A tryptophan on a strand marks this site on the transcription regulator PadR N-terminal domain-containing protein from Gemmatimonadota. The site also offers tyrosines, positively charged side chains and a helix bearing glycines.

Target: MPRSLGVTSLRILGAIRDGVAYGLDIVAHTGMPSGTVYPTLGRLKRSGLVRAHWEDQRVAEREGRPRRRYYELTPDGSAALSEGVARFRSLAADLAPETGSR

Starting minibinder, 63 residues: QYSEKDVERMINYWVDEAKEDEKEGKPEDADSAMKQALNIAKGTKFEKEVKEEAEKYKKAAEQ

This is the structural model for those sequences.
Amino acid sequence: MPRSLGVTSLRILGAIRDGVAYGLDIVAHTGMPSGTVYPTLGRLKRSGLVRAHWEDQRVAEREGRPRRRYYELTPDGSAALSEGVARFRSLAADLAPETGSR
Amino acid sequence: QYSEKDVERMINYWVDEAKEDEKEGKPEDADSAMKQALNIAKGTKFEKEVKEEAEKYKKAAEQ
């Protein structure tokens, strides 16, 4: 059986797609614990679904804050997100109550 | 909320990133990752261990 992404991974991929691109921002926007978000980011990166890069140090110095590690979807990550969303939409349709007729 | 388990997992993430950056010949990036780990470890039971590791990466980046 091919392995599929769980809801935690899909929420993180979706945040990255939407421009929520560094770890603490992902934590804040998803509401998931940092101890869940960070290991999941590591796994997604090792699986080739996200790519990471360091912010230019000059930007961090100008803004008076530590360098940020930014994430973006790879092509495989975008495909995995689309496939996972389709799977959950299908499940939601199967489980959703129909109209009150019946 | 910062549970001890959450703190440990965040530290491990950054330590693993530093090791990867080191293997890729990116000592300045590895130092940056270890600085993140140290910032998280500050004030916790992990601080001394992470600080010792962070010094190794700092010195490597200064070469």

All structures and effects described here come from computer prediction, not measurement. Initially, binder helix 1 runs along the target from Ser34 to Lys45, while helix 2 meets that tryptophan, Trp54, and Arg67.

Would mutating glutamine 36 to asparagine make a stronger or a weaker candidate for binding?

Prediction: Stronger, it seems. The shorter amide on helix 2 keeps its hydrogen bond to the backbone of target Arg67, and binder Asn39 gains contact with target Pro66, perhaps because the helix settles closer. This mutant becomes the current lead.

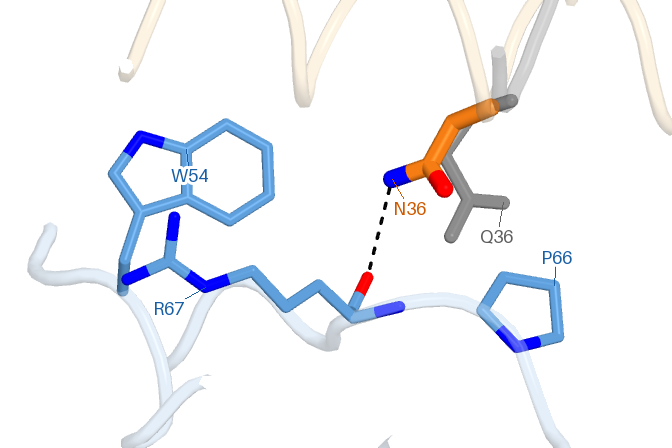
Glutamine 36 (gray) to asparagine (orange), with target Trp54, Pro66 and Arg67 in blue. Here and below, any dashes link polar atoms that lie close in one sampled model; a bond that most other predictions lack is treated as absent in the text.

How do tyrosine 2 to phenylalanine and tyrosine 13 to histidine together affect recognition of the target?

Prediction: Recognition improves. In a binder loop, Phe2 reaches target Leu24 as well as Ser34. On helix 1, His13 stays against target Tyr38 and hydrogen-bonds to its backbone, giving up Gly42 and a hydrogen bond to Tyr71. Both mutations carry forward, their separate shares unclear.

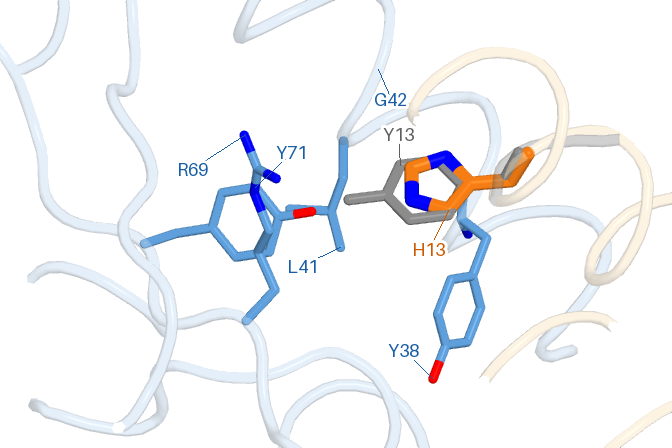
Tyrosine 13 to histidine, near target Tyr38, Gly42 and Tyr71.

Tighter or looser binding after serine 32 to alanine?

Prediction: Neither, really. This helix 2 position still rests on target Trp54 but loses its hydrogen bond to Arg67, suggesting that bond adds little. Serine stays.

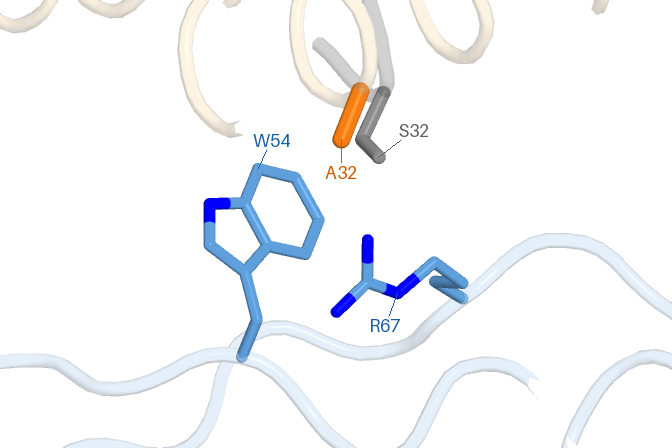
Serine 32 to alanine, beside target Trp54 and Arg67.

Does glutamate 17 to tryptophan weaken the interaction?

Prediction: Yes, greatly. From helix 1, glutamate forms salt bridges with target Lys45 and Arg69, which a neutral ring cannot do. That is a plausible cause, but the mutant cannot be placed reliably, so its contacts are unknown. Glutamate stays.

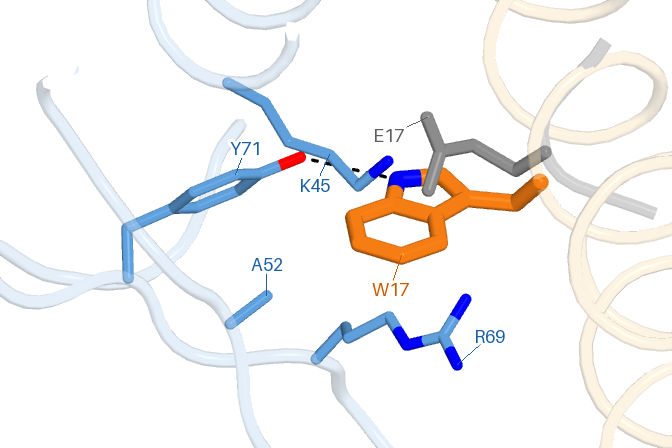
Glutamate 17 to tryptophan, with target Lys45, Arg69 and Tyr71.

Does the binder hold on as well after aspartate 6 to threonine?

Prediction: No, far less well. Aspartate, on helix 1, sits against target Gly35 and hydrogen-bonds to its backbone. Threonine only grazes Ser34 and Gly35, so its hydroxyl seems a poor substitute for the carboxylate. The mutation is dropped.

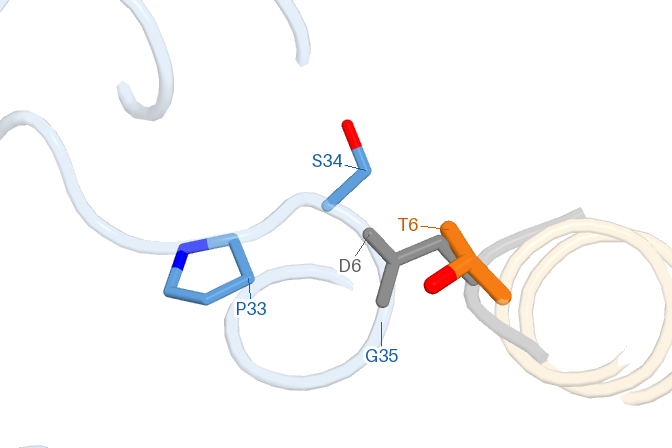
Aspartate 6 to threonine, near target Pro33, Ser34 and Gly35.

Would aspartate 6 to valine give a stronger or a weaker candidate?

Prediction: Much weaker, it seems. Valine cannot make the hydrogen bond and scarcely reaches target Ser34 and Gly35, while binder Phe2 loses target Ser34. Both replacements point to the value of aspartate's backbone contact, and the current lead stands.

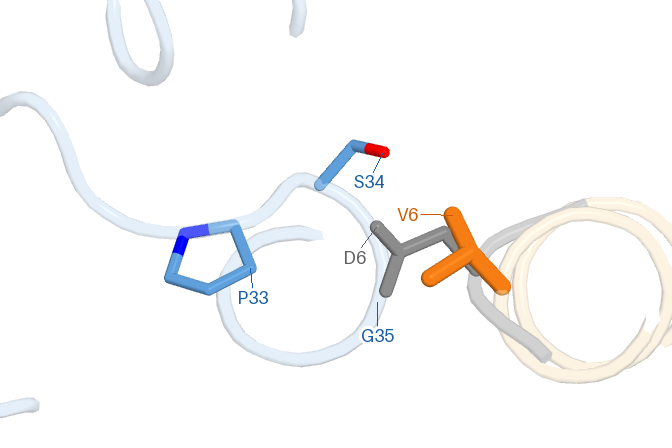
Aspartate 6 to valine, beside target Pro33, Ser34 and Gly35.

What happens to recognition with histidine 13 to tyrosine plus serine 32 to proline?

Prediction: Recognition suffers badly. Tyr13 trades the Tyr38 backbone bond for target Gly42 and Tyr71, and Pro32 keeps target Trp54 but loses Arg67. Binder Arg9 and Asp29 gain hydrogen bonds, while Asn39 leaves target Pro66. Proline may distort helix 2, though either mutation could contribute. Neither is kept.

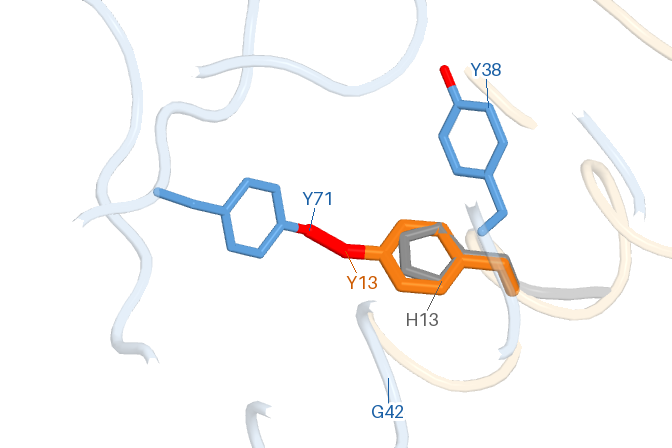
Histidine 13 to tyrosine, with target Tyr38, Gly42 and Tyr71.

Tighter or looser binding after histidine 13 to tyrosine and tryptophan 14 to phenylalanine?

Prediction: Neither, really. Tyr13 makes the same trade, and binder Arg9 gains target Pro39. The smaller Phe14 on helix 1 keeps target Tyr38 but loses Trp54 and Arg69. The contacts do not explain why this evens out. The current lead is unchanged.

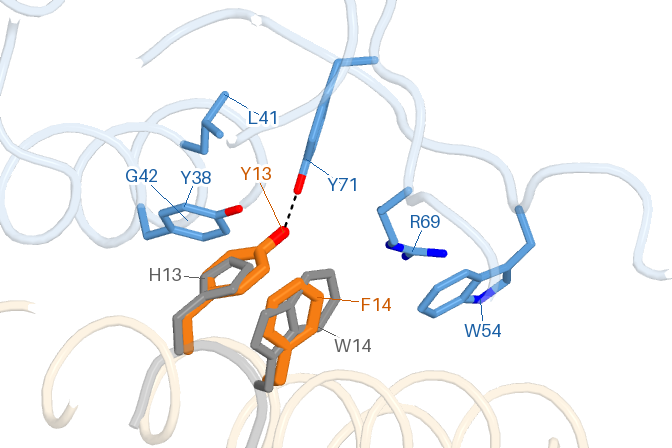
Histidine 13 to tyrosine and tryptophan 14 to phenylalanine, among target Tyr38, Trp54, Arg69 and Tyr71.

Does arginine 9 to aspartate weaken the interaction?

Prediction: Yes, sharply. Arginine extends from helix 1 to lie on target Gly35, whereas aspartate merely brushes Gly35 and Pro39. Shorter reach may be responsible, or repulsion from nearby binder Asp6. Arginine stays.

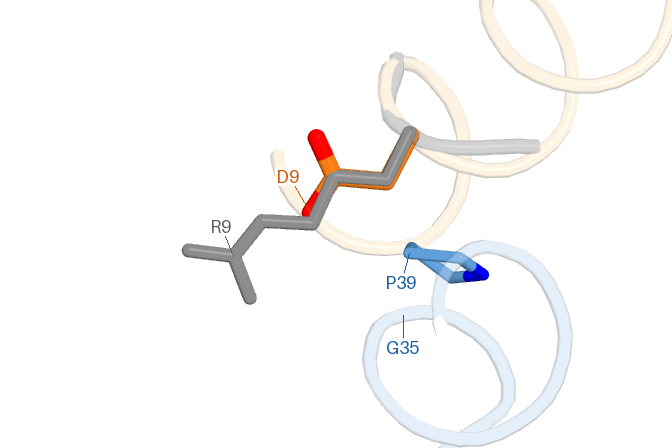
Arginine 9 to aspartate, near target Gly35 and Pro39.

Does the binder hold on as well after serine 32 to aspartate?

Prediction: Yes, and even better. Contact with target Trp54 persists, and the hydrogen bond to Arg67 becomes a salt bridge, a charge pairing that probably explains the gain. Binder Asp29 also switches from packing against Trp54 to hydrogen-bonding with it. This mutant becomes the current lead.

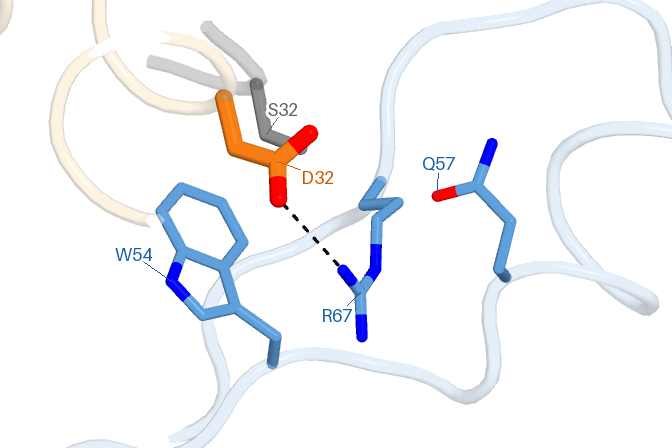
Serine 32 to aspartate, with target Trp54, Gln57 and Arg67.

Would histidine 13 to tyrosine alone give a stronger or a weaker candidate?

Prediction: Weaker, it seems. Tyrosine regains target Gly42 and Tyr71 but forfeits the Tyr38 backbone bond. Binder Glu20 and Asp21 also lose their respective salt bridges to target Arg46 and Arg69. The smaller histidine may seat helix 1 better in this design, and it stays.

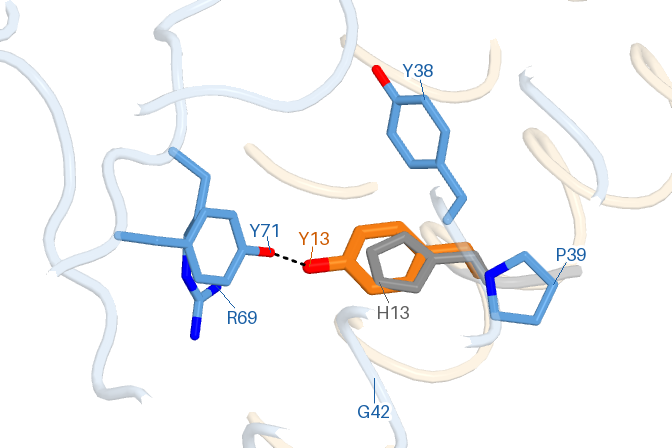
Histidine 13 to tyrosine, near target Tyr38, Gly42, Arg69 and Tyr71.

How does recognition respond to phenylalanine 2 to tyrosine with aspartate 32 to histidine?

Prediction: Recognition suffers greatly. Tyr2 loses target Leu24. His32 touches target Trp54 and Arg67, but a hydrogen bond replaces the salt bridge, and binder Asp29 loses its bond to Trp54. Both nonpolar contact and charge pairing may matter here. Neither mutation is kept.

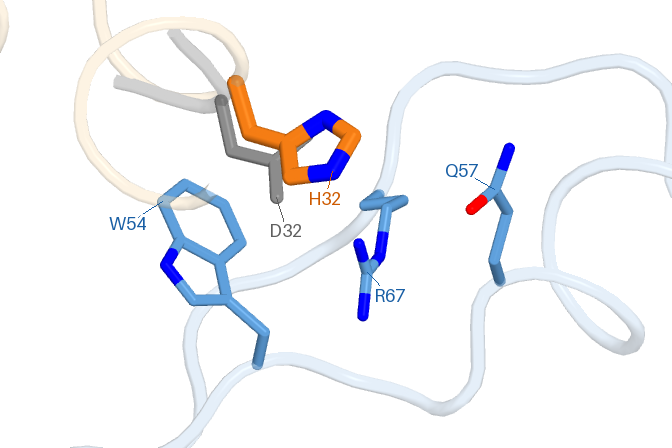
Aspartate 32 to histidine, beside target Trp54, Gln57 and Arg67.

Tighter or looser binding after valine 7 to isoleucine?

Prediction: Neither, really. Neither side chain makes lasting contact with the target from this helix 1 position, which probably explains the indifference. Valine stays.

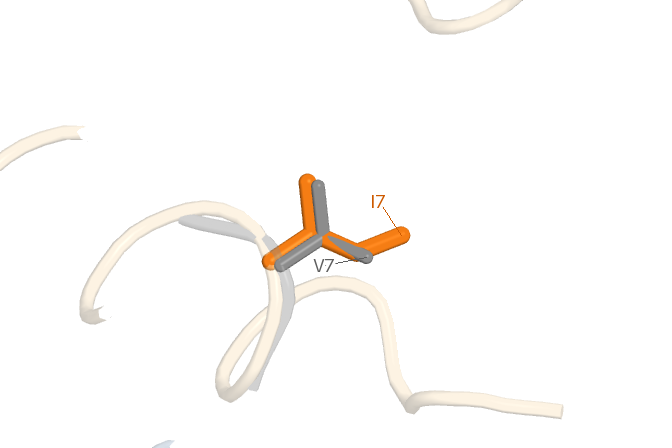
Valine 7 to isoleucine, with no target residue close enough to draw.

Does asparagine 39 to tyrosine weaken the interaction?

Prediction: No, it is essentially unaffected. Either side chain on helix 2 lies against target Pro66, so the ring seems to add little. Binder Asp21 loses its salt bridge to target Arg69 without evident cost. Asparagine stays.

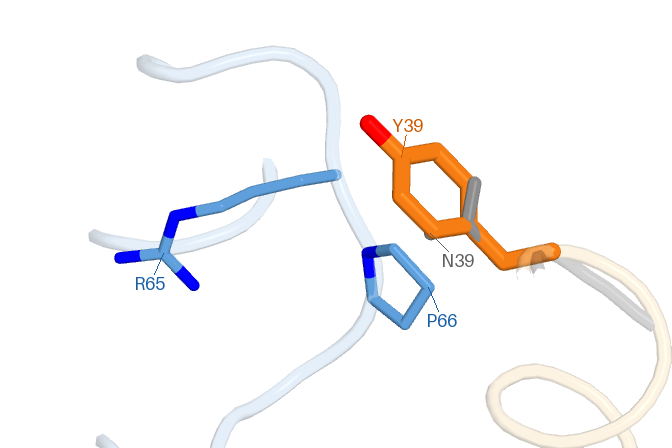
Asparagine 39 to tyrosine, near target Arg65 and Pro66.

Does the binder hold on as well after glutamate 52 to alanine?

Prediction: Yes, just as well. This helix 3 position has no consistent target contact before or after. Binder Asp21 again loses its salt bridge, suggesting it is dispensable. The current lead stands.

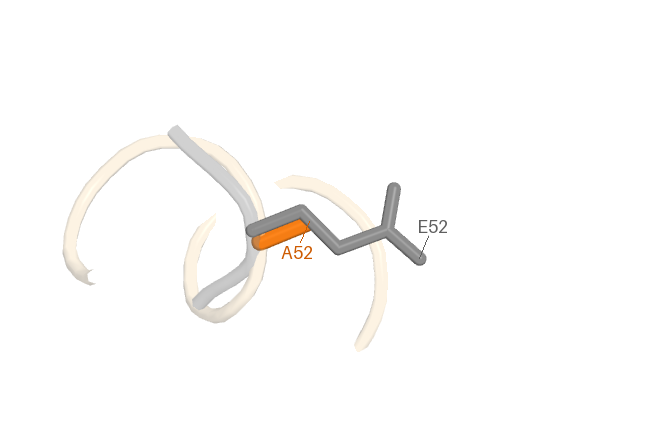
Glutamate 52 to alanine, with no target residue near enough to show.

Would glutamate 17 to tryptophan with lysine 35 to valine give a stronger or a weaker candidate?

Prediction: Weaker, it seems. Trp17 exchanges its salt bridges for packing against target Lys45, Arg51, Ala52 and Tyr71. On helix 2, Val35 meets target Trp54, whereas lysine only skimmed Pro66. The binder shifts, and its Asp6 moves from target Gly35 to Ser34. The new packing apparently cannot repay the lost polar contacts, and neither mutation is kept.

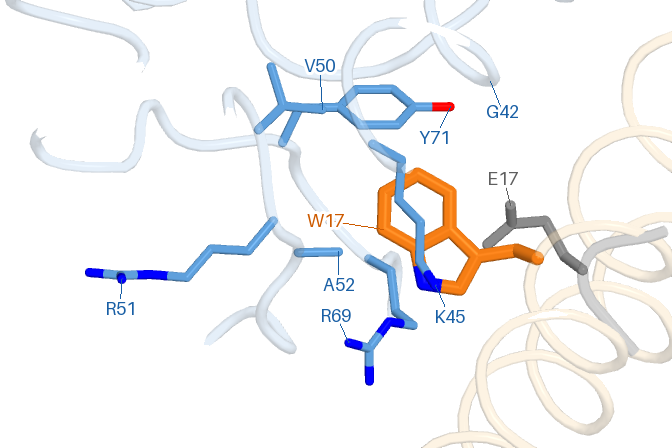
Glutamate 17 to tryptophan, among target Lys45, Arg51, Ala52, Arg69 and Tyr71.

The best design overall combines tyrosine 2 to phenylalanine, tyrosine 13 to histidine, serine 32 to aspartate and glutamine 36 to asparagine. It is predicted to bind far better than the starting design, with a confidently modelled interface.

Final sequence: QFSEKDVERMINHWVDEAKEDEKEGKPEDADDAMKNALNIAKGTKFEKEVKEEAEKYKKAAEQ

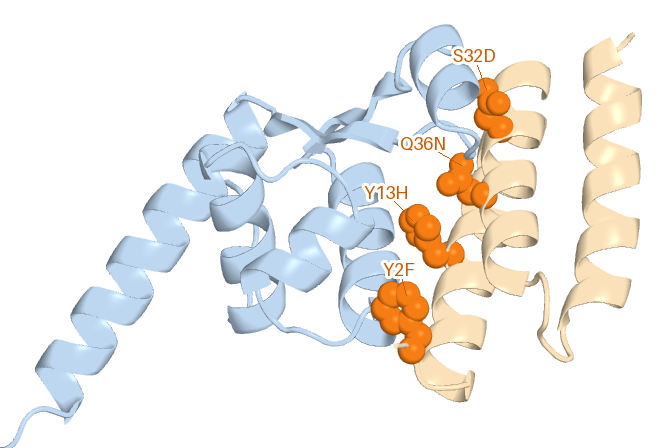
The final complex, with the target pale blue, the binder pale orange and the changed side chains as orange spheres.

The predictions favor a binder that hydrogen-bonds to the target's backbone through compact polar side chains: Asp6 to target Gly35, His13 to target Tyr38 and Asn36 to target Arg67. They also favor acids facing positive charges, especially binder Glu17 at target Lys45 and Arg69, and binder Asp32 at target Arg67. Binder Arg9 supplies a long side chain over target Gly35. Binder Phe2, Met10 and Trp14 add nonpolar packing, though none is tested alone, while positions 7, 39 and 52 tolerate the substitutions tried.

The changes to avoid in the binder, by these predictions, are threonine or valine at 6, aspartate at 9, tryptophan at 17 and, in the final design, tyrosine at 13. Proline and histidine at 32 are also suspect, although each appears only alongside another mutation.